# Redesigning a nanobody against a Glassbacteria nucleotidyl transferase domain protein

The target was a polymerase nucleotidyl transferase domain-containing protein from Candidatus Glassbacteria.

Target sequence: MDNRIKRVLAELKVKLTQQYGARLQGVYLFGSYARNEADEESDVDILVVLDRVESYSEAINRSSEAISEISLKYGLTISRVFSTDKQWREDPTLFFLNVREEAIPV

Starting nanobody, numbered sequentially along the chain: QVQLVESGGALVQPGGSLRLSCAASGFTSDILVDRWYRQAPGKEREWVAGMIADDGDTSYEDSVKGRFTISRDDARNTVYLQMNSLKPEDTAVYYCNVWDDEDYWGQGTQVTVSS

Modelled complex:
């Protein structure tokens, strides 16, 4: 994995851990960076696993400042998807089947 | 071969201090993410502190802020966790973690805070 991306993921994990505290169950890299297929225009795709997601928009809003700060600092786009631990482990949709096959824990 | 070895865990009274060490070997990357986790009996492993070796940026779980300090001695490839003002709720097995594309874990060191 490229050193710039490692730094991005390290900073993301720190910021998200601070924002969500005990709610944060995991952070996973997926998509083209996880498959080693990314180019300069690829998003950094992360799955943020929380103990619960009662409001998807609240989860988005809570992380927006941290995501924007890191995205600006490194000149790249960070795309985030939220799920519960149950969805991460058990959701049978194609999205989660694919993410579980390629995900790199952060 | 990558190896992490924790040390420094002990039985200590509330208000006491301990310094944990994590000796690392076998890493070749210039950018490592160093972390400490802990696991109390019957609980999930939880993150305690982290730092990026490249720039020394540190962060802490809220309940340990101001009491715990993570640091690194690059010459010795060793990560420390200085724990001050220890409380009974800090009782746990403490794990050293290094992330370098994947997670590497030590075997853990027991910290017990009891009168």

All structures and binding outcomes here were computed, not measured.

## Step 1: isoleucine in place of Ser59

With isoleucine at position 59, the nanobody's predicted grip loosened. The original serine, in CDR2, had rested against the target's Gln18. Isoleucine offered more nonpolar surface, but the variant could not be placed reliably, leaving the loss unexplained. The starting design remained the template, the best design so far.

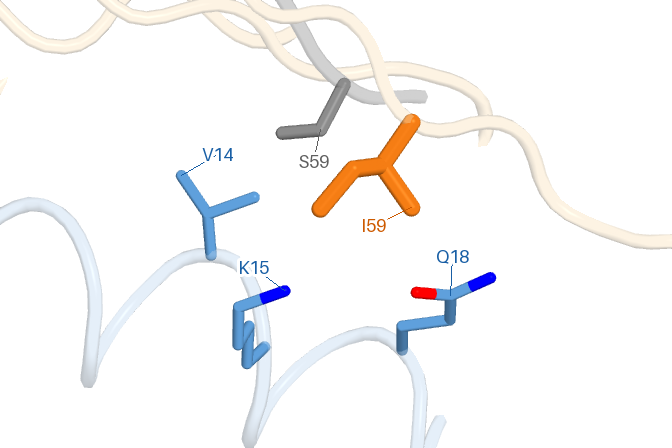
Isoleucine in place of Ser59 near target Val14, Lys15 and Gln18, with the old side chain gray, the new one orange and target residues blue. Dashes in these pictures mark polar contacts in a single prediction; only those that persist from model to model count as bonds in the text.

## Step 2: arginine in place of Ile31, phenylalanine in place of Asp101, glutamine in place of Asp103

These replacements were expected to weaken binding. In CDR1, Ile31 had touched the target's Asn3. In CDR3, Asp101 had hydrogen-bonded to the backbone of target Met1 and formed a salt bridge with Lys6, while Asp103 only grazed Pro105. Phenylalanine could supply neither bond, but with three changes and an uncertain pose, the cause stayed open.

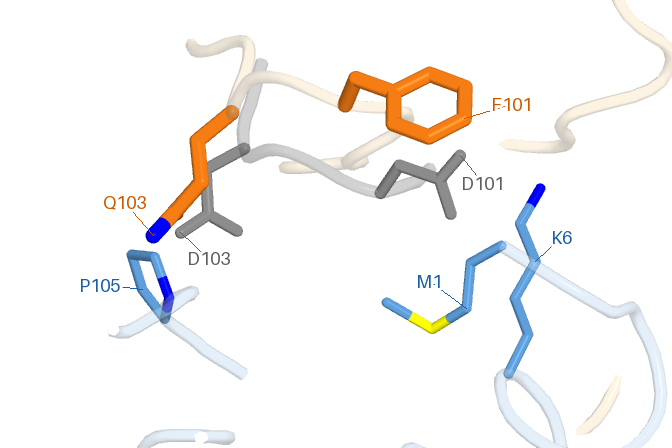
Phenylalanine 101 and glutamine 103, laid onto the earlier pose, with target Met1, Lys6 and Pro105.

## Step 3: asparagine in place of Ile52

Here the prediction was that the asparagine variant bound far worse. Ile52, in CDR2, had lain against Ala10 and Glu11 on a target helix. No dependable pose emerged, but a polar amide was plausibly a poor substitute for a hydrocarbon covering alanine's methyl group.

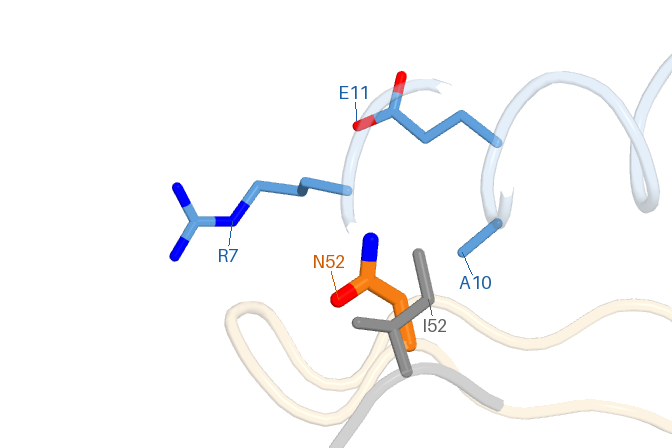
Asparagine in place of Ile52, laid onto the earlier pose, with target Arg7, Ala10 and Glu11.

## Step 4: lysine in place of Ile31, proline in place of Ile52, leucine in place of Asp100

With these installed, the nanobody was modelled as a far inferior binder, and its position was uncertain. The trio removed both isoleucines from the target helix, along with Asp100's salt bridge to target Lys6. Any of those losses could have mattered.

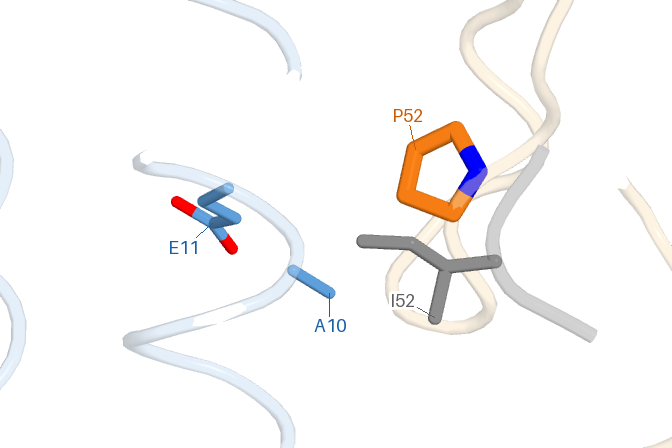
Proline in place of Ile52, laid onto the earlier pose, with target Ala10 and Glu11.

## Step 5: lysine in place of Arg35, valine in place of Ile52, phenylalanine in place of Asp103

This variant showed much poorer predicted binding. Arg35, in CDR1, had sat near the target's Lys13, and lysine preserved that positive charge, while valine shortened the side chain over Ala10 and Glu11. Without a trustworthy pose, their effects could not be separated from the phenylalanine's.

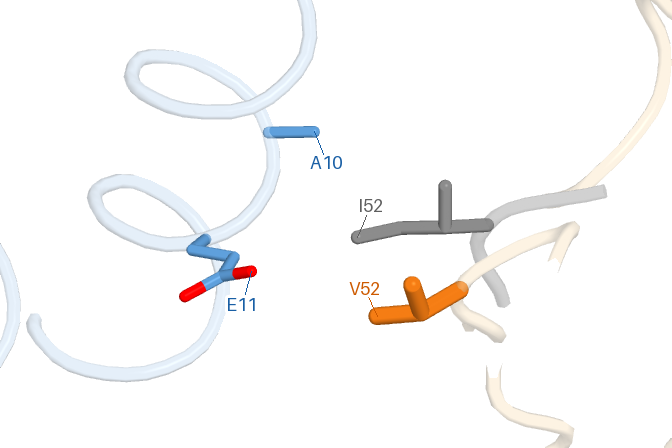
Valine in place of Ile52, laid onto the earlier pose, with target Ala10 and Glu11.

## Step 6: tyrosine in place of Ile31

The complex with the tyrosine variant was predicted to hold less tightly than the template's. A large ring may have fitted poorly where isoleucine met the target's Asn3, though the pose was too uncertain to tell. The starting design was still the template.

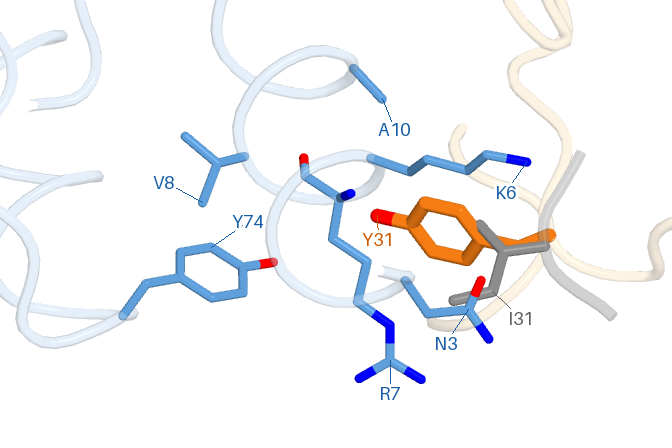
Tyrosine in place of Ile31, with target Asn3, Lys6, Arg7 and Ala10.

## Step 7: leucine in place of Arg35, isoleucine in place of Ser59, glutamate in place of Asp101

The modelled grip tightened greatly, and this variant became the template. Leu35 only brushed the target's Lys13, but it removed a positive charge from beside that lysine. Ile59 reached target Val14 as well as Gln18. Glu101 leaned on Lys6 without the aspartate's salt bridge or its contacts with Met1. Elsewhere, the binder's Val33 gained contact with Val14, and its Trp99 with Lys13.

Relief of charge repulsion was a plausible contributor, but no single replacement could be credited. Ile59 had fared worse alone, so it either depended on its companions or was carried by them.

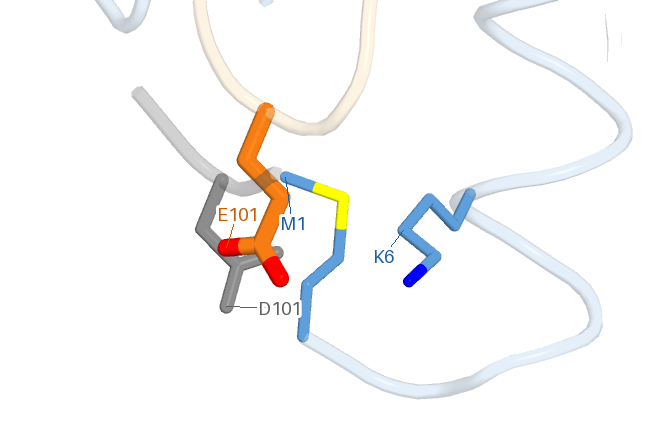
Glutamate in place of Asp101, with target Met1 and Lys6.

## Step 8: phenylalanine in place of Trp99

Phenylalanine was expected to weaken binding sharply. The CDR3 tryptophan had spanned the target's Lys6, Leu9, Ala10, Lys13 and Val106, bridging the helix and the C-terminal loop. The smaller ring kept only Lys13 and Val106, suggesting that being aromatic was not enough.

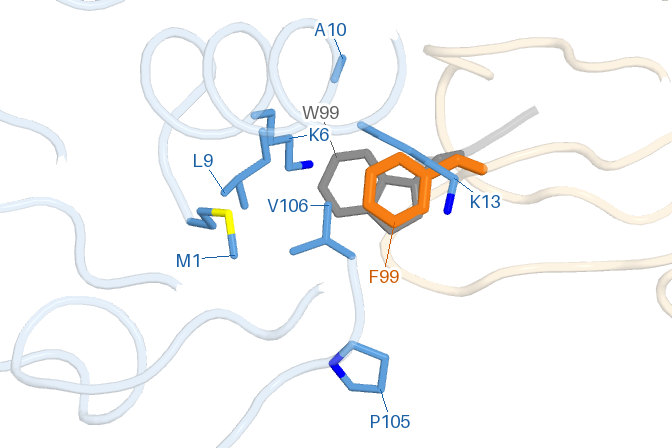
Phenylalanine in place of Trp99, with target Lys6, Leu9, Ala10, Lys13 and Val106.

## Step 9: asparagine in place of Asp103

As computed, the asparagine variant bound better, and it became the template. Asp103 had by now formed a salt bridge with the target's Lys13. Asparagine hydrogen-bonded to that lysine and also to the backbone of Val106. An amide can both donate and accept hydrogen bonds, which may have outweighed the lost charge pairing.

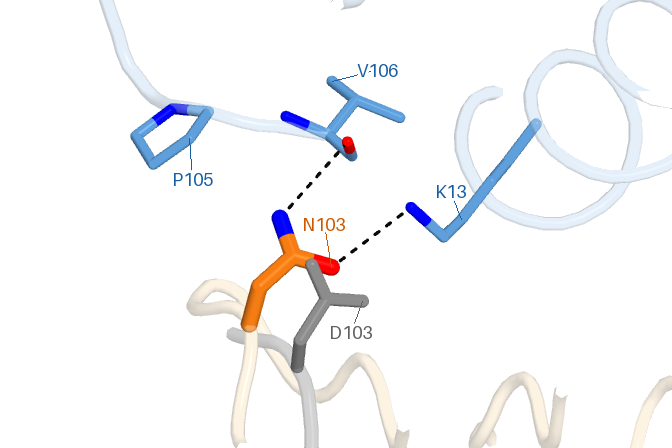
Asparagine in place of Asp103, with target Lys13, Pro105 and Val106.

## Step 10: asparagine in place of Ser29, tyrosine in place of Ile31, glutamate in place of Val33

With these CDR1 replacements installed, the nanobody was predicted to be an inferior binder. Asn29 lost serine's hydrogen bond to target Lys6. Tyr31 merely skimmed Arg7, whereas isoleucine had covered Asn3, Lys6 and Arg7. Glu33 brought negative charge near the target's Glu11, and the binder's Asp55 lost its salt bridge to Arg7. New contacts with Val14 and Lys15 apparently did not compensate.

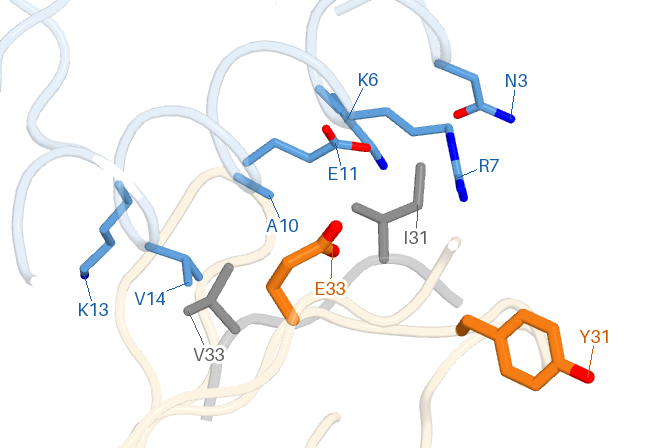
Glutamate 33 and tyrosine 31, with target Asn3, Lys6, Arg7, Ala10 and Glu11.

## Step 11: leucine in place of Asn103

The leucine variant showed far poorer modelled binding. It settled against the target's Pro105 and Val106 but could make neither of asparagine's hydrogen bonds, and the binder's Ile31 and Ile52 lost contacts too. This site seemed to reward polar bonding over nonpolar contact.

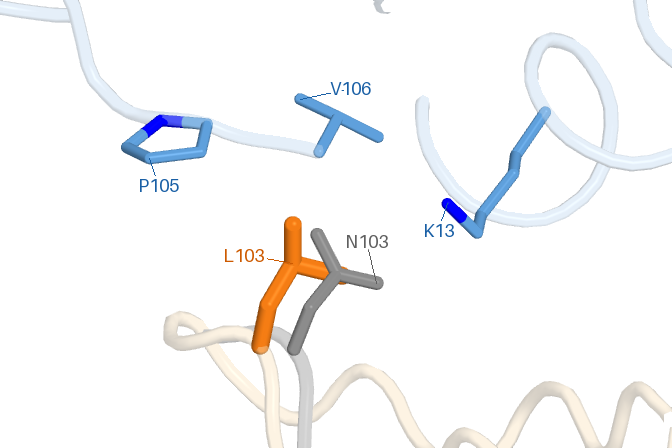
Leucine in place of Asn103, with target Lys13, Pro105 and Val106.

## Step 12: alanine in place of Ile52

The alanine variant's complex was computed to be less tight than the template's. Isoleucine had covered the target's Ala10, Glu11 and Val14, while alanine scarcely reached Val14. Together with the asparagine result, this suggested a need for nonpolar bulk here.

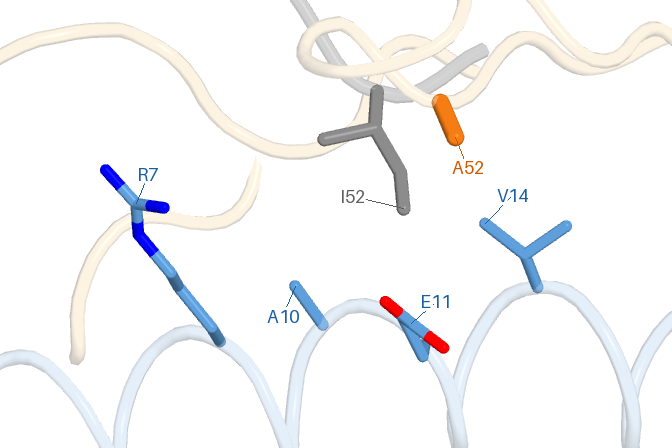
Alanine in place of Ile52, with target Arg7, Ala10, Glu11 and Val14.

## Step 13: isoleucine in place of Leu35

With isoleucine, the predicted grip tightened, and the replacement joined the template. Leucine had hardly met the target's Lys13, whereas its isomer pressed against both Lys13 and Thr17. Branching nearer the backbone probably suited this helix face better. In the framework, Trp47 gained contact with target Gly21, although Glu44 came near the like-charged target Asp51.

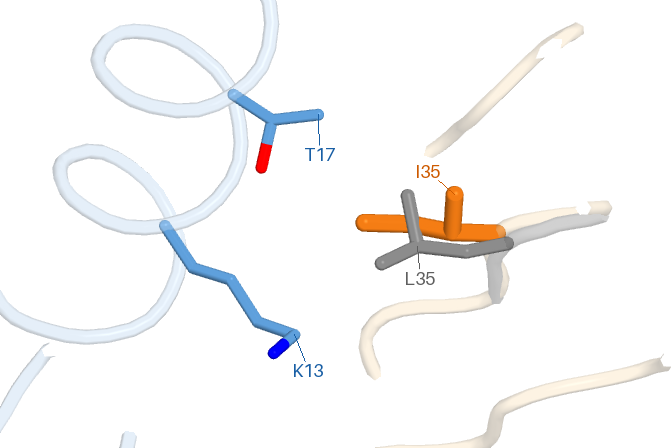
Isoleucine in place of Leu35, with target Lys13 and Thr17.

## Step 14: alanine in place of Ser29, glutamate in place of Ile35, glycine in place of Asn103

This combination was expected to weaken binding greatly. Glu35 gained a salt bridge with the target's Lys13 but gave up isoleucine's packing. Ala29 and Gly103 made no lasting contact, forfeiting their predecessors' hydrogen bonds, and the binder's Ile31 slipped off Asn3 and Lys6. The new charge pair did not rescue the set, though its own value was unknown.

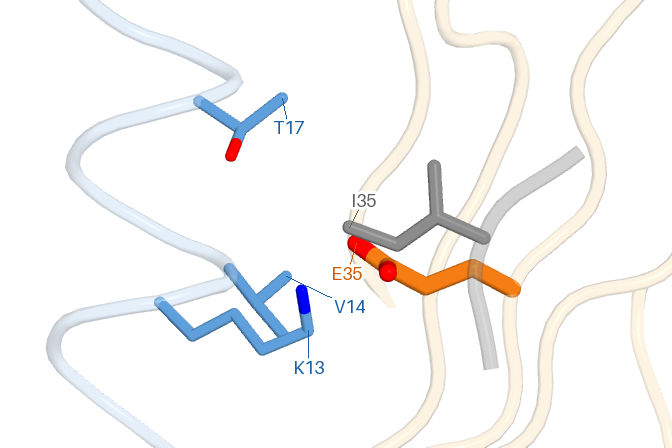
Glutamate in place of Ile35, with target Lys13, Val14 and Thr17.

## Step 15: glutamine in place of Ser29

The verdict on glutamine was worse predicted binding. It kept the hydrogen bond to target Lys6, but the binder's Ile31 lost its packing on Asn3 and Lys6 and its backbone hydrogen bond to Lys6. The longer side chain may have held the bond at the cost of displacing CDR1.

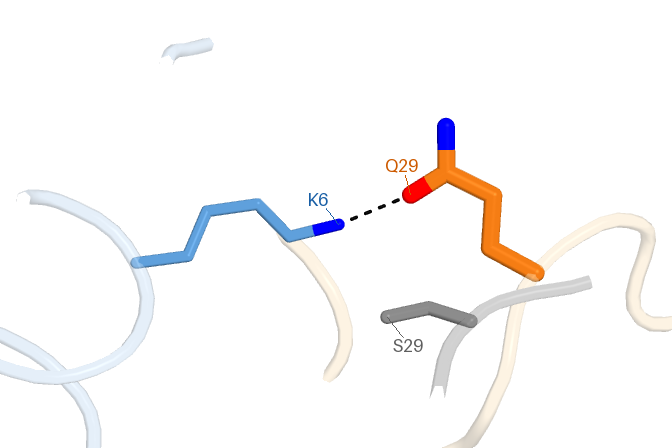
Glutamine in place of Ser29, with target Lys6.

## Step 16: glutamate in place of Asp55

With glutamate installed, the nanobody was modelled as a roughly equivalent binder. Both acids at this CDR2 position paired with the target's Arg7 and sat near the like-charged Glu11. The extra length changed neither relationship, and the template kept aspartate.

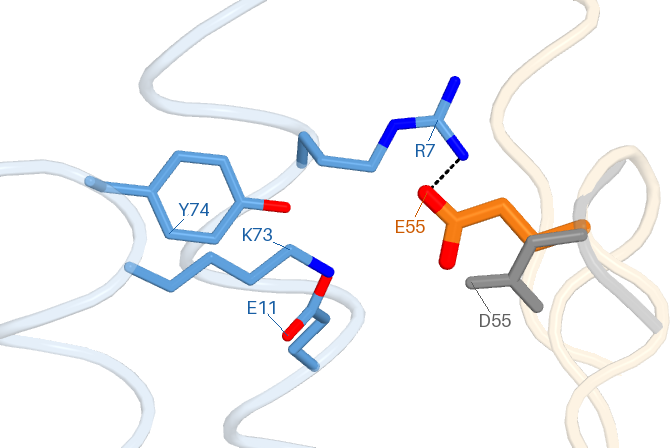
Glutamate in place of Asp55, with target Arg7, Glu11, Lys73 and Tyr74.

## Step 17: arginine in place of Ile31, valine in place of Ile52, valine in place of Ile59

This variant showed poorer computed binding. Arg31 found no stable partner, perhaps because the target's Lys6 and Arg7 shared its charge, and the binder's Ser29 lost its hydrogen bond. Val52 kept target Val14 but lost Ala10 and Glu11. Val59 preserved isoleucine's contacts, making it the least obvious suspect.

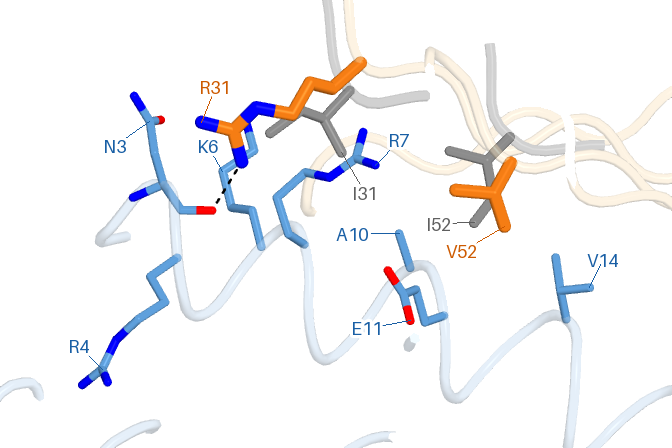
Valine 52 and arginine 31, with target Asn3, Lys6, Arg7, Ala10, Glu11 and Val14.

## Step 18: leucine in place of Trp99

The leucine variant's complex was predicted to be far less tight than the template's. Like phenylalanine, leucine touched only the target's Lys13 and Val106. It also lacked the ring NH that tryptophan could offer the backbone of Pro105, and the binder's Ser29 and Ile31 lost their bonds to Lys6.

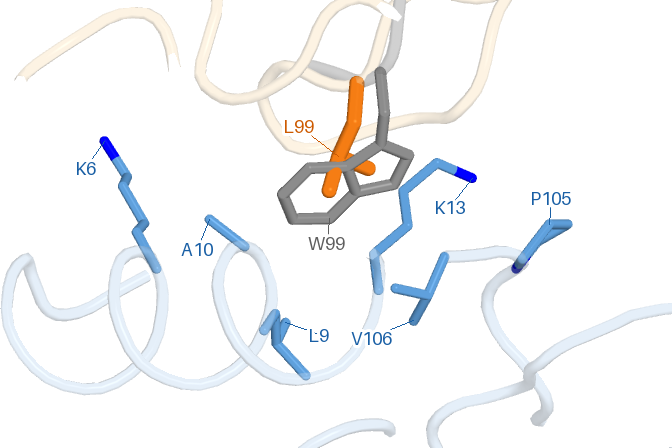
Leucine in place of Trp99, with target Lys6, Leu9, Ala10, Lys13, Pro105 and Val106.

## Step 19: glutamate in place of Trp99

With glutamate, the modelled grip loosened greatly, and no reliable pose was found. Despite the target's nearby Lys6 and Lys13, a negative charge apparently could not replace tryptophan's broad packing and hydrogen bond.

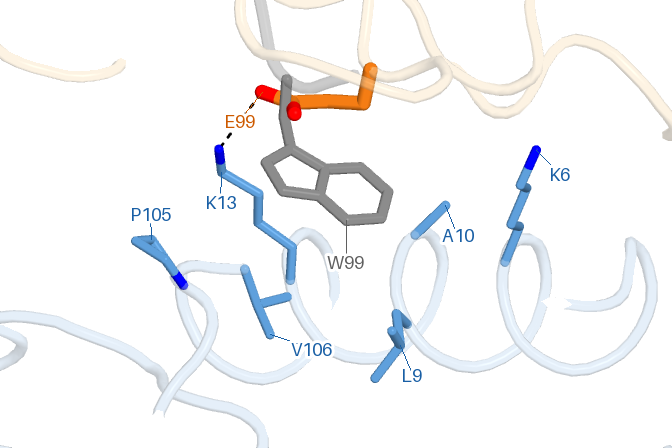
Glutamate in place of Trp99, with target Lys6, Leu9, Ala10, Lys13, Pro105 and Val106.

## The final design

The best design was the template from step 13, carrying Ile35, Ile59, Glu101 and Asn103. It was predicted to bind far better than the start, with a confidently modelled interface.

Final sequence: QVQLVESGGALVQPGGSLRLSCAASGFTSDILVDIWYRQAPGKEREWVAGMIADDGDTIYEDSVKGRFTISRDDARNTVYLQMNSLKPEDTAVYYCNVWDEENYWGQGTQVTVSS

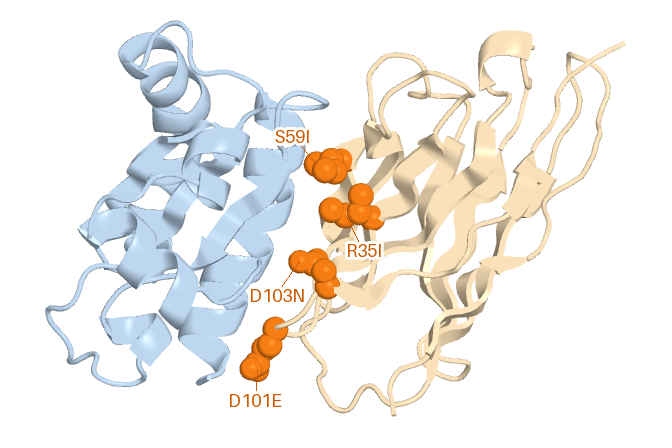
The final complex, with the target pale blue, the binder pale orange and side chains that differ from the start as orange spheres.

## What this target wants from a binder

The predictions favored nonpolar coverage of the target helix from Asn3 to Gln18. The binder's Trp99 was central, joining that helix to Pro105 and Val106, and every replacement tried there fared far worse. Isoleucine suited binder position 31 against Asn3, Lys6 and Arg7, position 52 against Ala10, Glu11 and Val14, and position 35 against Lys13 and Thr17. Val33, Trp47 and Ile59 completed the surface, though Ile59 showed no benefit alone.

Around that core, the predictions favored well-placed polar groups: a small serine at 29 for the target's Lys6, and asparagine at 103 for Lys13 and the Val106 backbone. Binder acids at 54 and 55 paired with Arg7, and those at 100 and 101 with Lys6 in the final model.

The predictions argued against smaller side chains at 52 or 99, tyrosine at 31, a longer side chain at 29 and leucine at 103. Less directly, since those replacements came in groups, they discouraged positive charge at 31 or 35 and negative charge at 33, where each would face a like charge on the target.